Scientist: The target is the DUF2188 domain-containing protein from Sinimarinibacterium sp. CAU 1509: MRVTTGFMLYVEGKPTKVSPTLKEAKEQAAAYLPAGVPLKIESHVAPAPSQAWNYDHTLQQWVEQR

The starting antibody Fv is: VH: EVQLVESGGGLVQPGGSLRLSCAASGFTFSEYDMHWVRQATGKGLEWVSGIDGGGITKYPDSVKGRFTISRENAKNSLYLQMNSLRAGDTAVYYCARDGSPGGSPYIGMDVWGQGTTVTVSS VL: DIQMTQSPSTLSASVGDRVTITCRASQSIYSELAWYQQKPGKAPKLLIYKASTLQSGVPSRFSGSGSGTEFTLTISSLQPDDFATYYCKQDFIFYTFGQGTKVEIK

The predicted pose of the binder on its target:
């Protein structure tokens, strides 16, 4: 059984904060947007992450990674 | 009243093991990240471990592989299992709450316990 | 690892003095910095978070500034209750404390 336990924000490839929802992870990421650095969110599903999103600074959008 | 109370400190020989506990009250424990921070006598503060509400753990290199943080949300309890103890692990160990419940802007370690003393001595 | 260096290590001052403590990070930590006060035998107390935001209940004589790699804590008029050791802590990637600055009575 897979259960999502949170959404980990990576800033410049380093894990920082876990949020209970994707919306909240995106809100946490907002503090780093002016810096233009790589941003990624991964869902944490036991035993392994199942979804990830990368921020595209040109599009100003989160883009789901396959 | 928000409260954290550590226990389980004591005297242990090098190579030994010890398990610390932290009892939390006055807040919704499962919503907060929790940490262990230690301080040797007359020295500065050192972050030792963190765990989020969902159980994801973090460690600095100095204790990785030797220390294990865990929590029981149903019991409002935080734990630190310390193995392969060395003289350099002698310190007061504090339990601390991260002050940003899910989705809130990060505030920092806003509530601390009184600490429990671990002495590693041959 | 992000290293945090405080200066000075010890500072002697009199009641009423303006006191400034600096903290320098080994790489940019944006504004992800907190300041803590600790008195002997007590747990640390959070003073400032996000570099410049004062924690509830902390006197307004405390202020913080800086971003990137250099940060300051300022006490505008030192009071008897302010003689303590002060720590900065980076919150960007894991958590690293500075080595501390002890503020002593002159």
């Amino acid at each position: 059984m897979r259960v999502t336990t949170g959404f980990m924000l990576y800033v410049e490839g380093k894990p920082t904060k876990v949020s209970p929802t994707l919306k909240e992870a995106k809100e946490q990421a907002a503090a780093y947007l002016p810096a233009g650095v790589p941003l990624k969110i991964e869902s944490h599903v036991a035993p392994a992450p199942s979804q990830a999103w990368n921020y595209d600074h040109t599009l100003q959008q989160w883009v789901e990674q396959r | 009243e928000v409260q954290l109370v550590e226990s389980g400190g004591g005297l242990v020989q090098p190579g030994g093991s010890l398990r610390l506990s932290c009892a939390a009250s006055g807040f919704t424990f499962s919503e907060y990240d929790m940490h262990w921070v230690r301080q040797a006598t007359g020295k500065g503060l050192e972050w030792v471990s963190g765990i989020d509400g969902g159980g994801i753990t973090k460690y600095p290199d100095s204790v990785k592989g030797r220390f294990t943080i865990s929590r029981e949300n149903a019991k409002n309890s935080l734990y630190l299992q310390m193995n392969s103890l060395r003289a350099g692990d002698t310190a007061v160990y504090y339990c601390a709450r991260d002050g940003s419940p899910g989705g809130s802007p990060y505030i920092g370690m806003d509530v601390w316990g009184q600490g429990t003393t671990v002495t590693v001595s041959s | 690892d992000i290293q945090m260096t405080q200066s000075p290590s010890t500072l002697s001052a009199s009641v009423g003095d303006r006191v400034t403590i600096t903290c320098r990070a080994s790489q940019s930590i944006y504004s992800e910095l907190a300041w803590y006060q600790q008195k002997p035998g007590k747990a640390p107390k959070l003073l400032i978070y996000k570099a410049s935001t004062l924690q509830s209940g902390v006197p307004s004589r405390f202020s913080g500034s800086g971003s990137g790699t250099e940060f300051t804590l300022t006490i505008s008029s030192l009071q008897p209750d302010d003689f303590a050791t002060y720590y900065c802590k980076q919150d960007f990637i894991f958590y690293t404390f500075g080595q501390g600055t002890k503020v002593e009575i002159k």

Colleague: Every structure and binding outcome here is computed, with outcomes judged from predicted interfaces rather than measured.

Scientist: Numbering each chain sequentially, with H: for heavy, L: for light and no prefix for the target, what do H:G103→A in CDR-H3 and L:I93→L in CDR-L3 do?

Colleague: They are predicted to diminish binding, so the starting design remains the template, our best so far. Neither version has a reliable pose, so contacts cannot explain the difference.

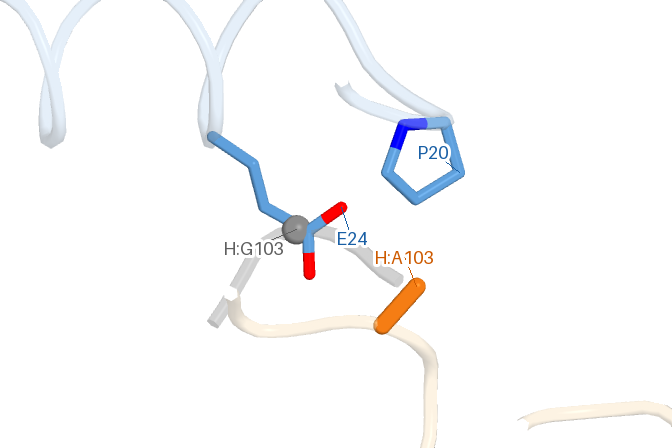
H:G103→A near target P20 and E24, with the old binder overlaid on the new pose; old side chains are gray, new ones orange and target residues blue. Only one of the repeated predictions is pictured each time, with dashes for its possible hydrogen bonds; a bond that most other predictions lack is treated as absent in the text.

Scientist: And H:G102→E in CDR-H3 with L:F92→Y in CDR-L3?

Colleague: That pair is a predicted loss and is dropped. The added charge and hydroxyl leave the placement uncertain, with no contacts to interpret.

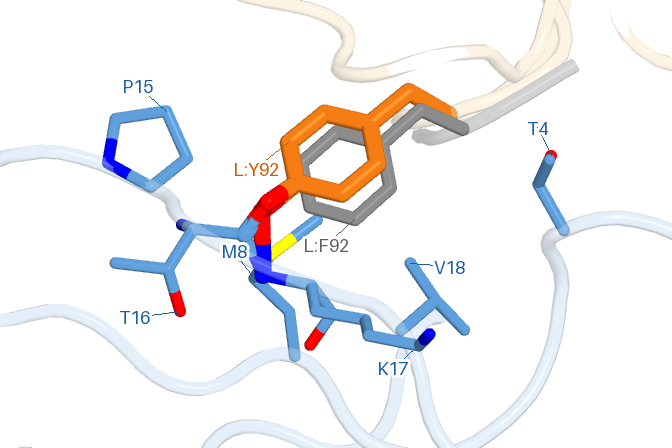
L:F92→Y near target M8 and P15 through V18, with the old binder overlaid on the new pose.

Scientist: What about L:I93→S and L:F94→W, both in CDR-L3?

Colleague: This variant is predicted to bind far better and becomes the template. A defined pose emerges: L:S93 lies against K14 and hydrogen-bonds to the P15 backbone, while L:W94 rests on M8 and P15. A small polar residue beside a broad ring plausibly suits these strands, offering both a backbone partner and nonpolar cover.

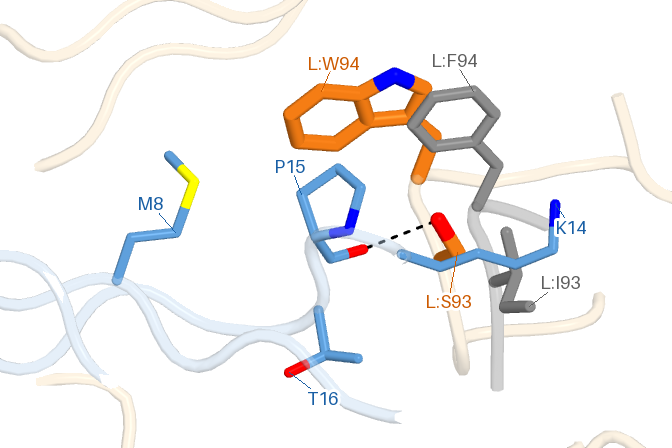
L:I93→S and L:F94→W with target M8, K14, P15 and T16.

Scientist: Next come H:Y106→D in CDR-H3 and L:Y30→K in CDR-L1.

Colleague: They are predicted to be very damaging, and the pose becomes uncertain. In the template, H:Y106 lies along K17, while L:Y30 touches V11 and Y32 and hydrogen-bonds to E12. Charges complementary to K17 and E12 apparently cannot replace both rings, so the tyrosines stay.

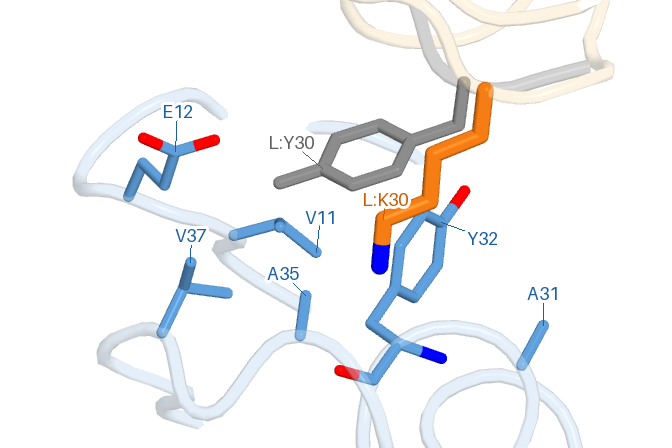
L:Y30→K, overlaid on the earlier pose, near target V11, E12 and Y32.

Scientist: How about H:D52→H in CDR-H2 with H:G102→S?

Colleague: A predicted gain, and both carry forward. Position H:52 keeps its V18 contact, and H:S102 sits against P20, which glycine only grazed. Removing a charge beside valine could help, as could the added contact.

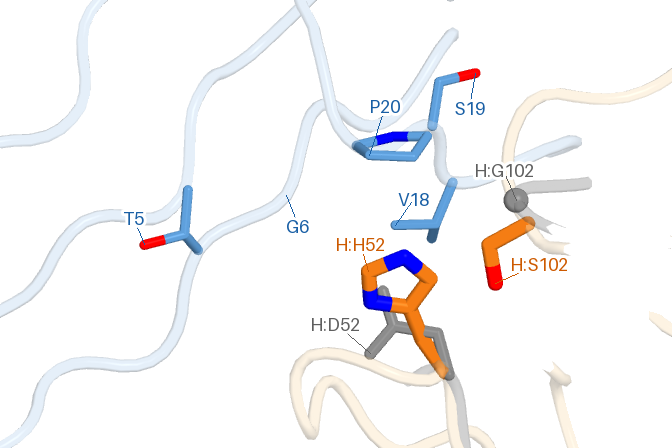
H:D52→H and H:G102→S near target V18, S19 and P20.

Scientist: What follows from H:K58→N in CDR-H2 and L:Y30→Q?

Colleague: The pair is predicted to be very harmful, leaving no dependable pose. The template's H:K58 only brushes T16 and V18, whereas L:Y30 engages E12 and Y32. I suspect the missing ring, since glutamine can hydrogen-bond but cannot match its flat surface.

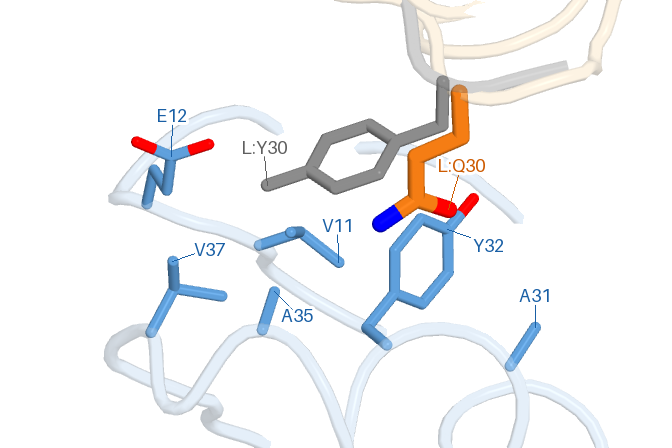
L:Y30→Q, overlaid on the earlier pose, near target V11, E12 and Y32.

Scientist: And H:S104→Y in CDR-H3 with L:F92→N?

Colleague: That design is predicted to bind much worse, again without a settled pose. The template's L:F92 nestles among V11, K14, T16 and Y32, a patch asparagine probably covers poorly. Tyrosine might also crowd Q28, which H:S104 only skims.

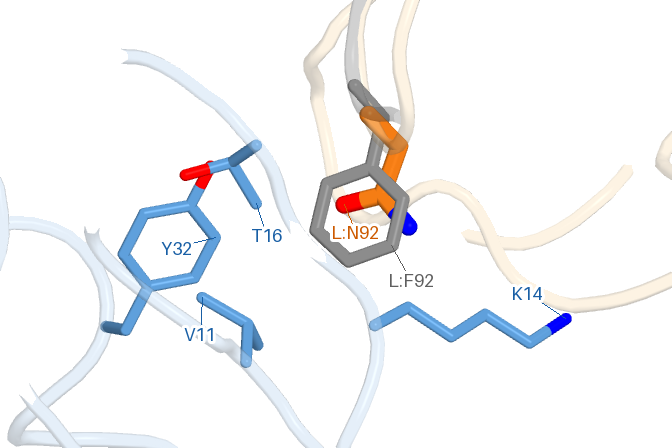
L:F92→N with target V11, K14, T16 and Y32.

Scientist: Suppose we take H:G54→S in CDR-H2 and L:F92→W.

Colleague: That is a large predicted loss, with no trustworthy placement. Both add bulk: H:G54 lies just beside T4 and T5, and tryptophan may overfill the site phenylalanine occupies. Either could be responsible.

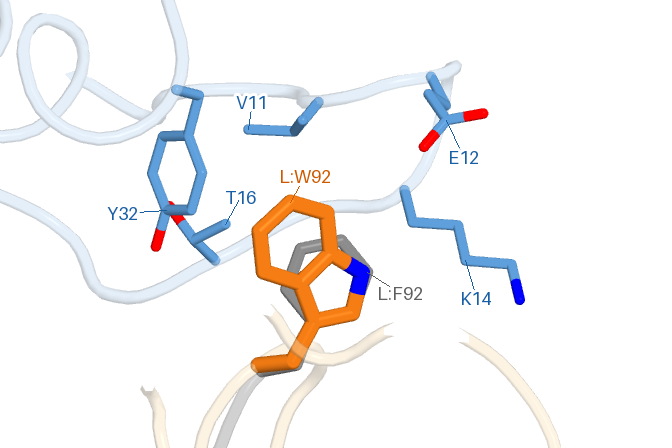
L:F92→W with target V11, E12, K14, T16 and Y32.

Scientist: What about H:H52→Y and H:G55→E, both in CDR-H2?

Colleague: They are predicted to be tolerated, with about the same outcome, so the template stands. Tyrosine meets V18 as histidine does. Glutamate finds no consistent partner, and glycine had only a marginal contact with T4 to lose.

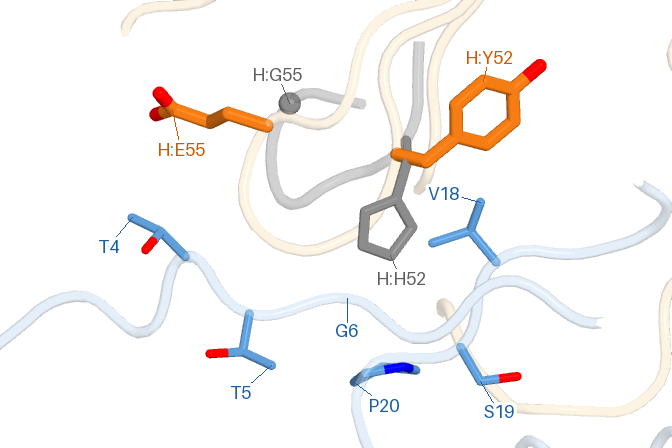
H:H52→Y and H:G55→E near target T4, T5 and V18.

Scientist: And L:E32→K in CDR-L1 with L:F92→Y?

Colleague: These are predicted to diminish binding and are not kept. Lysine, like glutamate, scarcely reaches target Y32. L:Y92 gains a hydrogen bond to the V11 backbone and retains V11, T16 and Y32, but loses K14. H:G54 also gains a backbone bond to T5, so extra hydrogen bonds need not mean a better prediction.

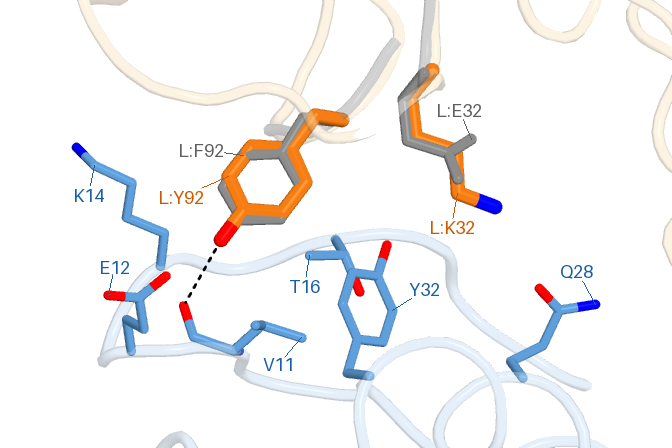
L:E32→K and L:F92→Y near target V11, K14, T16 and Y32.

Scientist: How do H:G54→I and L:E32→Y fare?

Colleague: They are predicted to be severely damaging, and the pose is no longer clear. The original residues only graze the target, H:G54 at T4 and T5 and L:E32 at Y32. Such light contact may not mean there is room for bulk.

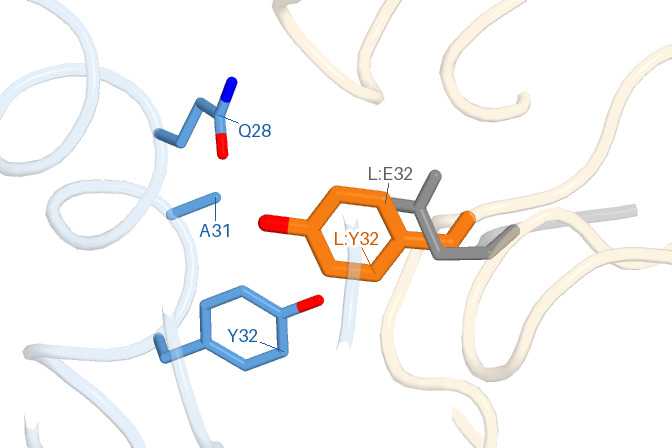
L:E32→Y with target Q28, A31 and Y32.

Scientist: What about H:H52→S and L:E32→D?

Colleague: This step is predicted to be advantageous and gives a new template. Serine still contacts V18, and L:D32 now hydrogen-bonds to Y32 on the target helix. The shorter acid probably positions its carboxylate better, though serine may contribute too.

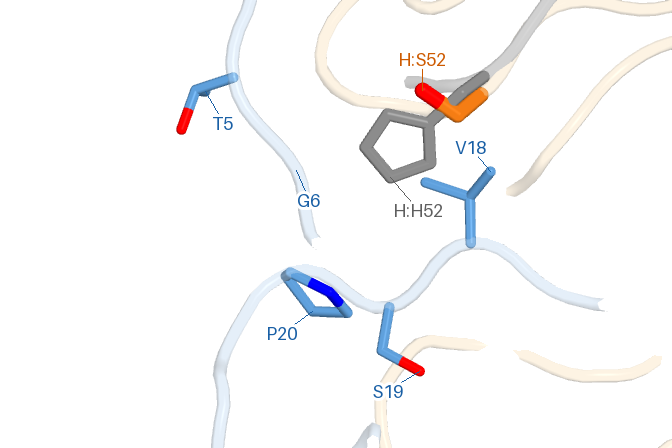
H:H52→S near target T5, V18 and P20.

Scientist: Then H:G103→N with L:S93→M?

Colleague: The variant is predicted to bind worse. The backbone bond from H:G103 to E24 disappears, and methionine keeps K14 but lacks serine's hydroxyl and its bond to P15. L:Q27 and L:F92 also lose K14, suggesting the longer side chain disturbs its neighbors.

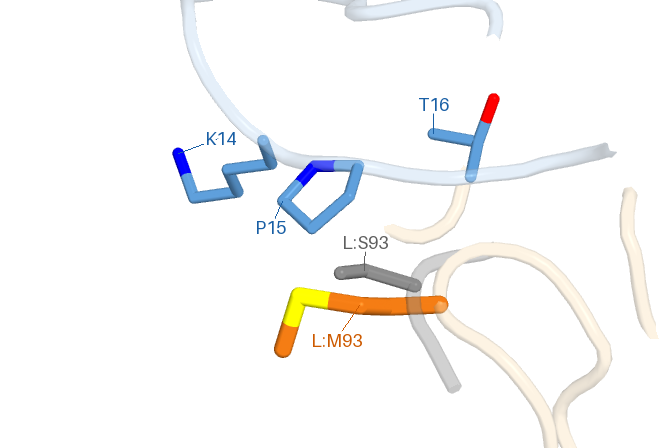
L:S93→M with target K14, P15 and T16.

Scientist: And H:S52→T with H:G55→Q?

Colleague: They are predicted to boost binding, and both join the template. Threonine keeps V18, perhaps helped by its extra methyl. Glutamine hydrogen-bonds to R2, where glycine merely skimmed T4, and H:I56 gains contact with T4. CDR-H2 thus engages more of the target's N-terminal loop.

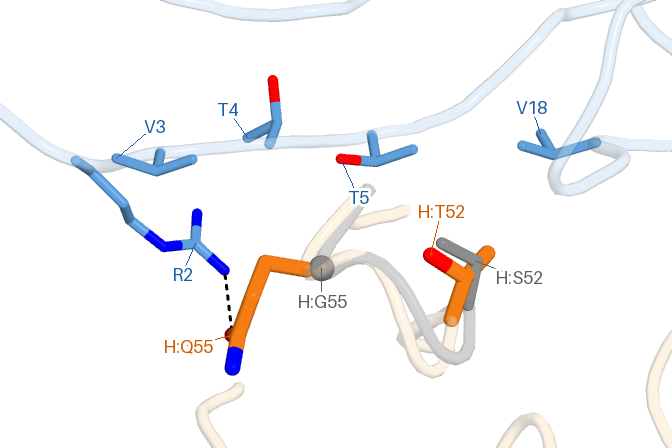
H:S52→T and H:G55→Q with target R2, T4, T5 and V18.

Scientist: What happens with L:D91→T and L:F92→D in CDR-L3?

Colleague: A large predicted loss, with no convincing pose. In the template, L:D91 bonds to K17 through its backbone, and L:F92 covers V11, T16 and Y32. Putting a charge against that largely nonpolar surface is probably costly, though losing the acid near K17 may matter too.

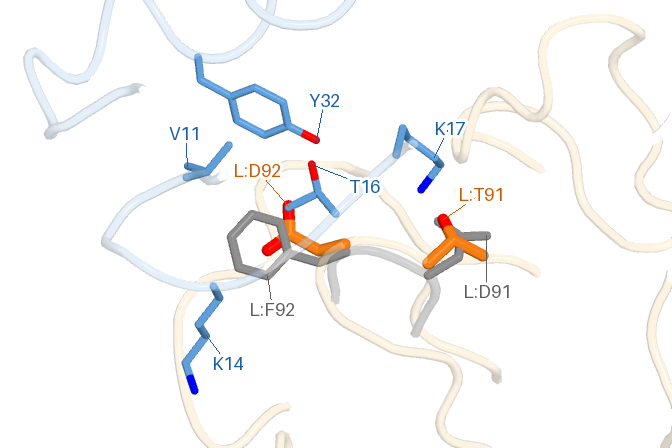
L:D91→T and L:F92→D, overlaid on the earlier pose, near target V11, T16, K17 and Y32.

Scientist: And H:G54→R with L:D32→A?

Colleague: Together they are predicted to be highly harmful. Arginine reaches P20, but glycine's backbone-to-backbone bond with T5 is gone, and alanine cannot hydrogen-bond to Y32. H:I56 also loses T4 and G6, and L:D91 its K17 bond, so the disruption spans both chains.

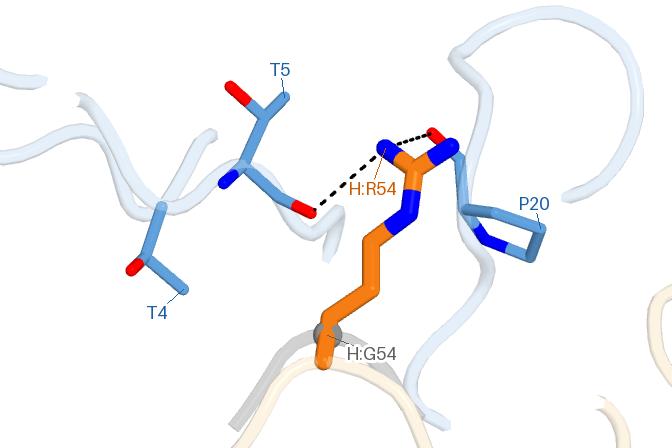
H:G54→R with target T4, T5 and P20.

Scientist: How about H:T52→D and L:D32→E?

Colleague: Restoring these starting residues is predicted to diminish binding sharply. Aspartate hardly meets V18, glutamate gives up the Y32 hydrogen bond, and H:G54 loses its bond to T5. That fits a preference for an uncharged residue at H:52 and a short acid at L:32.

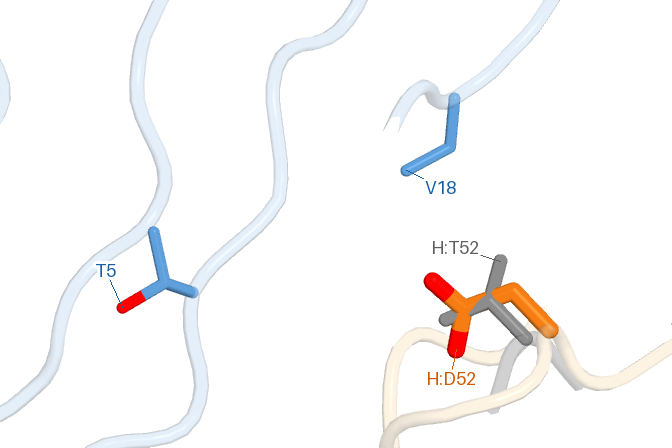
H:T52→D with target T5 and V18.

Scientist: And H:G54→L with L:S93→H?

Colleague: This design is predicted to bind far worse. Histidine keeps K14 and the P15 bond and adds packing against P15, although L:Q27 loses K14. Leucine touches T5 and P20, but the T5 backbone bond vanishes, as do the H:I56 contacts with T4 and G6. As with arginine, a side chain here seems to prevent close backbone approach.

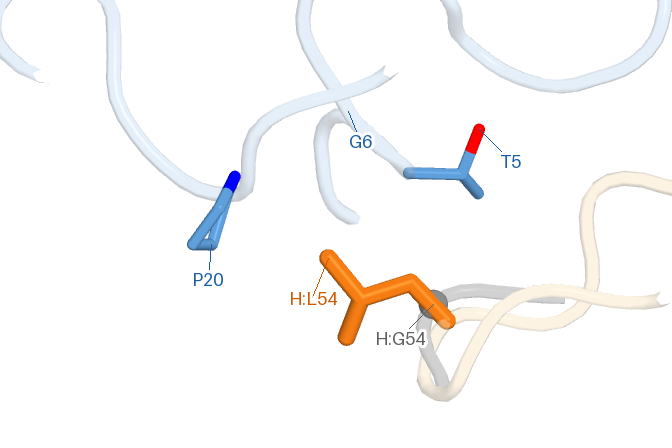
H:G54→L with target T5, G6 and P20.

Scientist: Which design is best overall?

Colleague: The template carrying H:D52→T, H:G55→Q, H:G102→S, L:E32→D, L:I93→S and L:F94→W. It has a confidently modelled interface and is predicted to bind far better than the start: VH: EVQLVESGGGLVQPGGSLRLSCAASGFTFSEYDMHWVRQATGKGLEWVSGITGGQITKYPDSVKGRFTISRENAKNSLYLQMNSLRAGDTAVYYCARDGSPSGSPYIGMDVWGQGTTVTVSS VL: DIQMTQSPSTLSASVGDRVTITCRASQSIYSDLAWYQQKPGKAPKLLIYKASTLQSGVPSRFSGSGSGTEFTLTISSLQPDDFATYYCKQDFSWYTFGQGTKVEIK

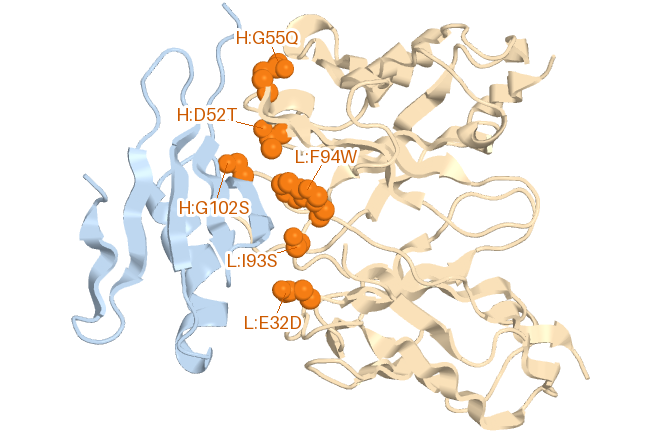
The final complex, with the target pale blue, the binder pale orange and side chains differing from the start as orange spheres.

Scientist: So what does this target want from a binder?

Colleague: The predictions favor aromatics on its exposed strands and nearby helix: L:Y30 and L:F92 at V11 and Y32, L:W94 at M8 and P15, and H:Y106 along K17. Short polar residues supply hydrogen bonds, L:S93 to P15 and L:D32 to Y32, alongside the L:D91 backbone bond to K17. In CDR-H2, they favor small, uncharged H:T52 at V18, glycine at H:54 for backbone pairing with T5, H:Q55 reaching R2, and hydrophobic H:I56 against T4, G6, V18 and H44.

They disfavor any tested side chain at H:54, replacing L:Y30 or L:F92, and larger residues at L:32 or L:93. Because mutations came in pairs, each individual preference remains an inference.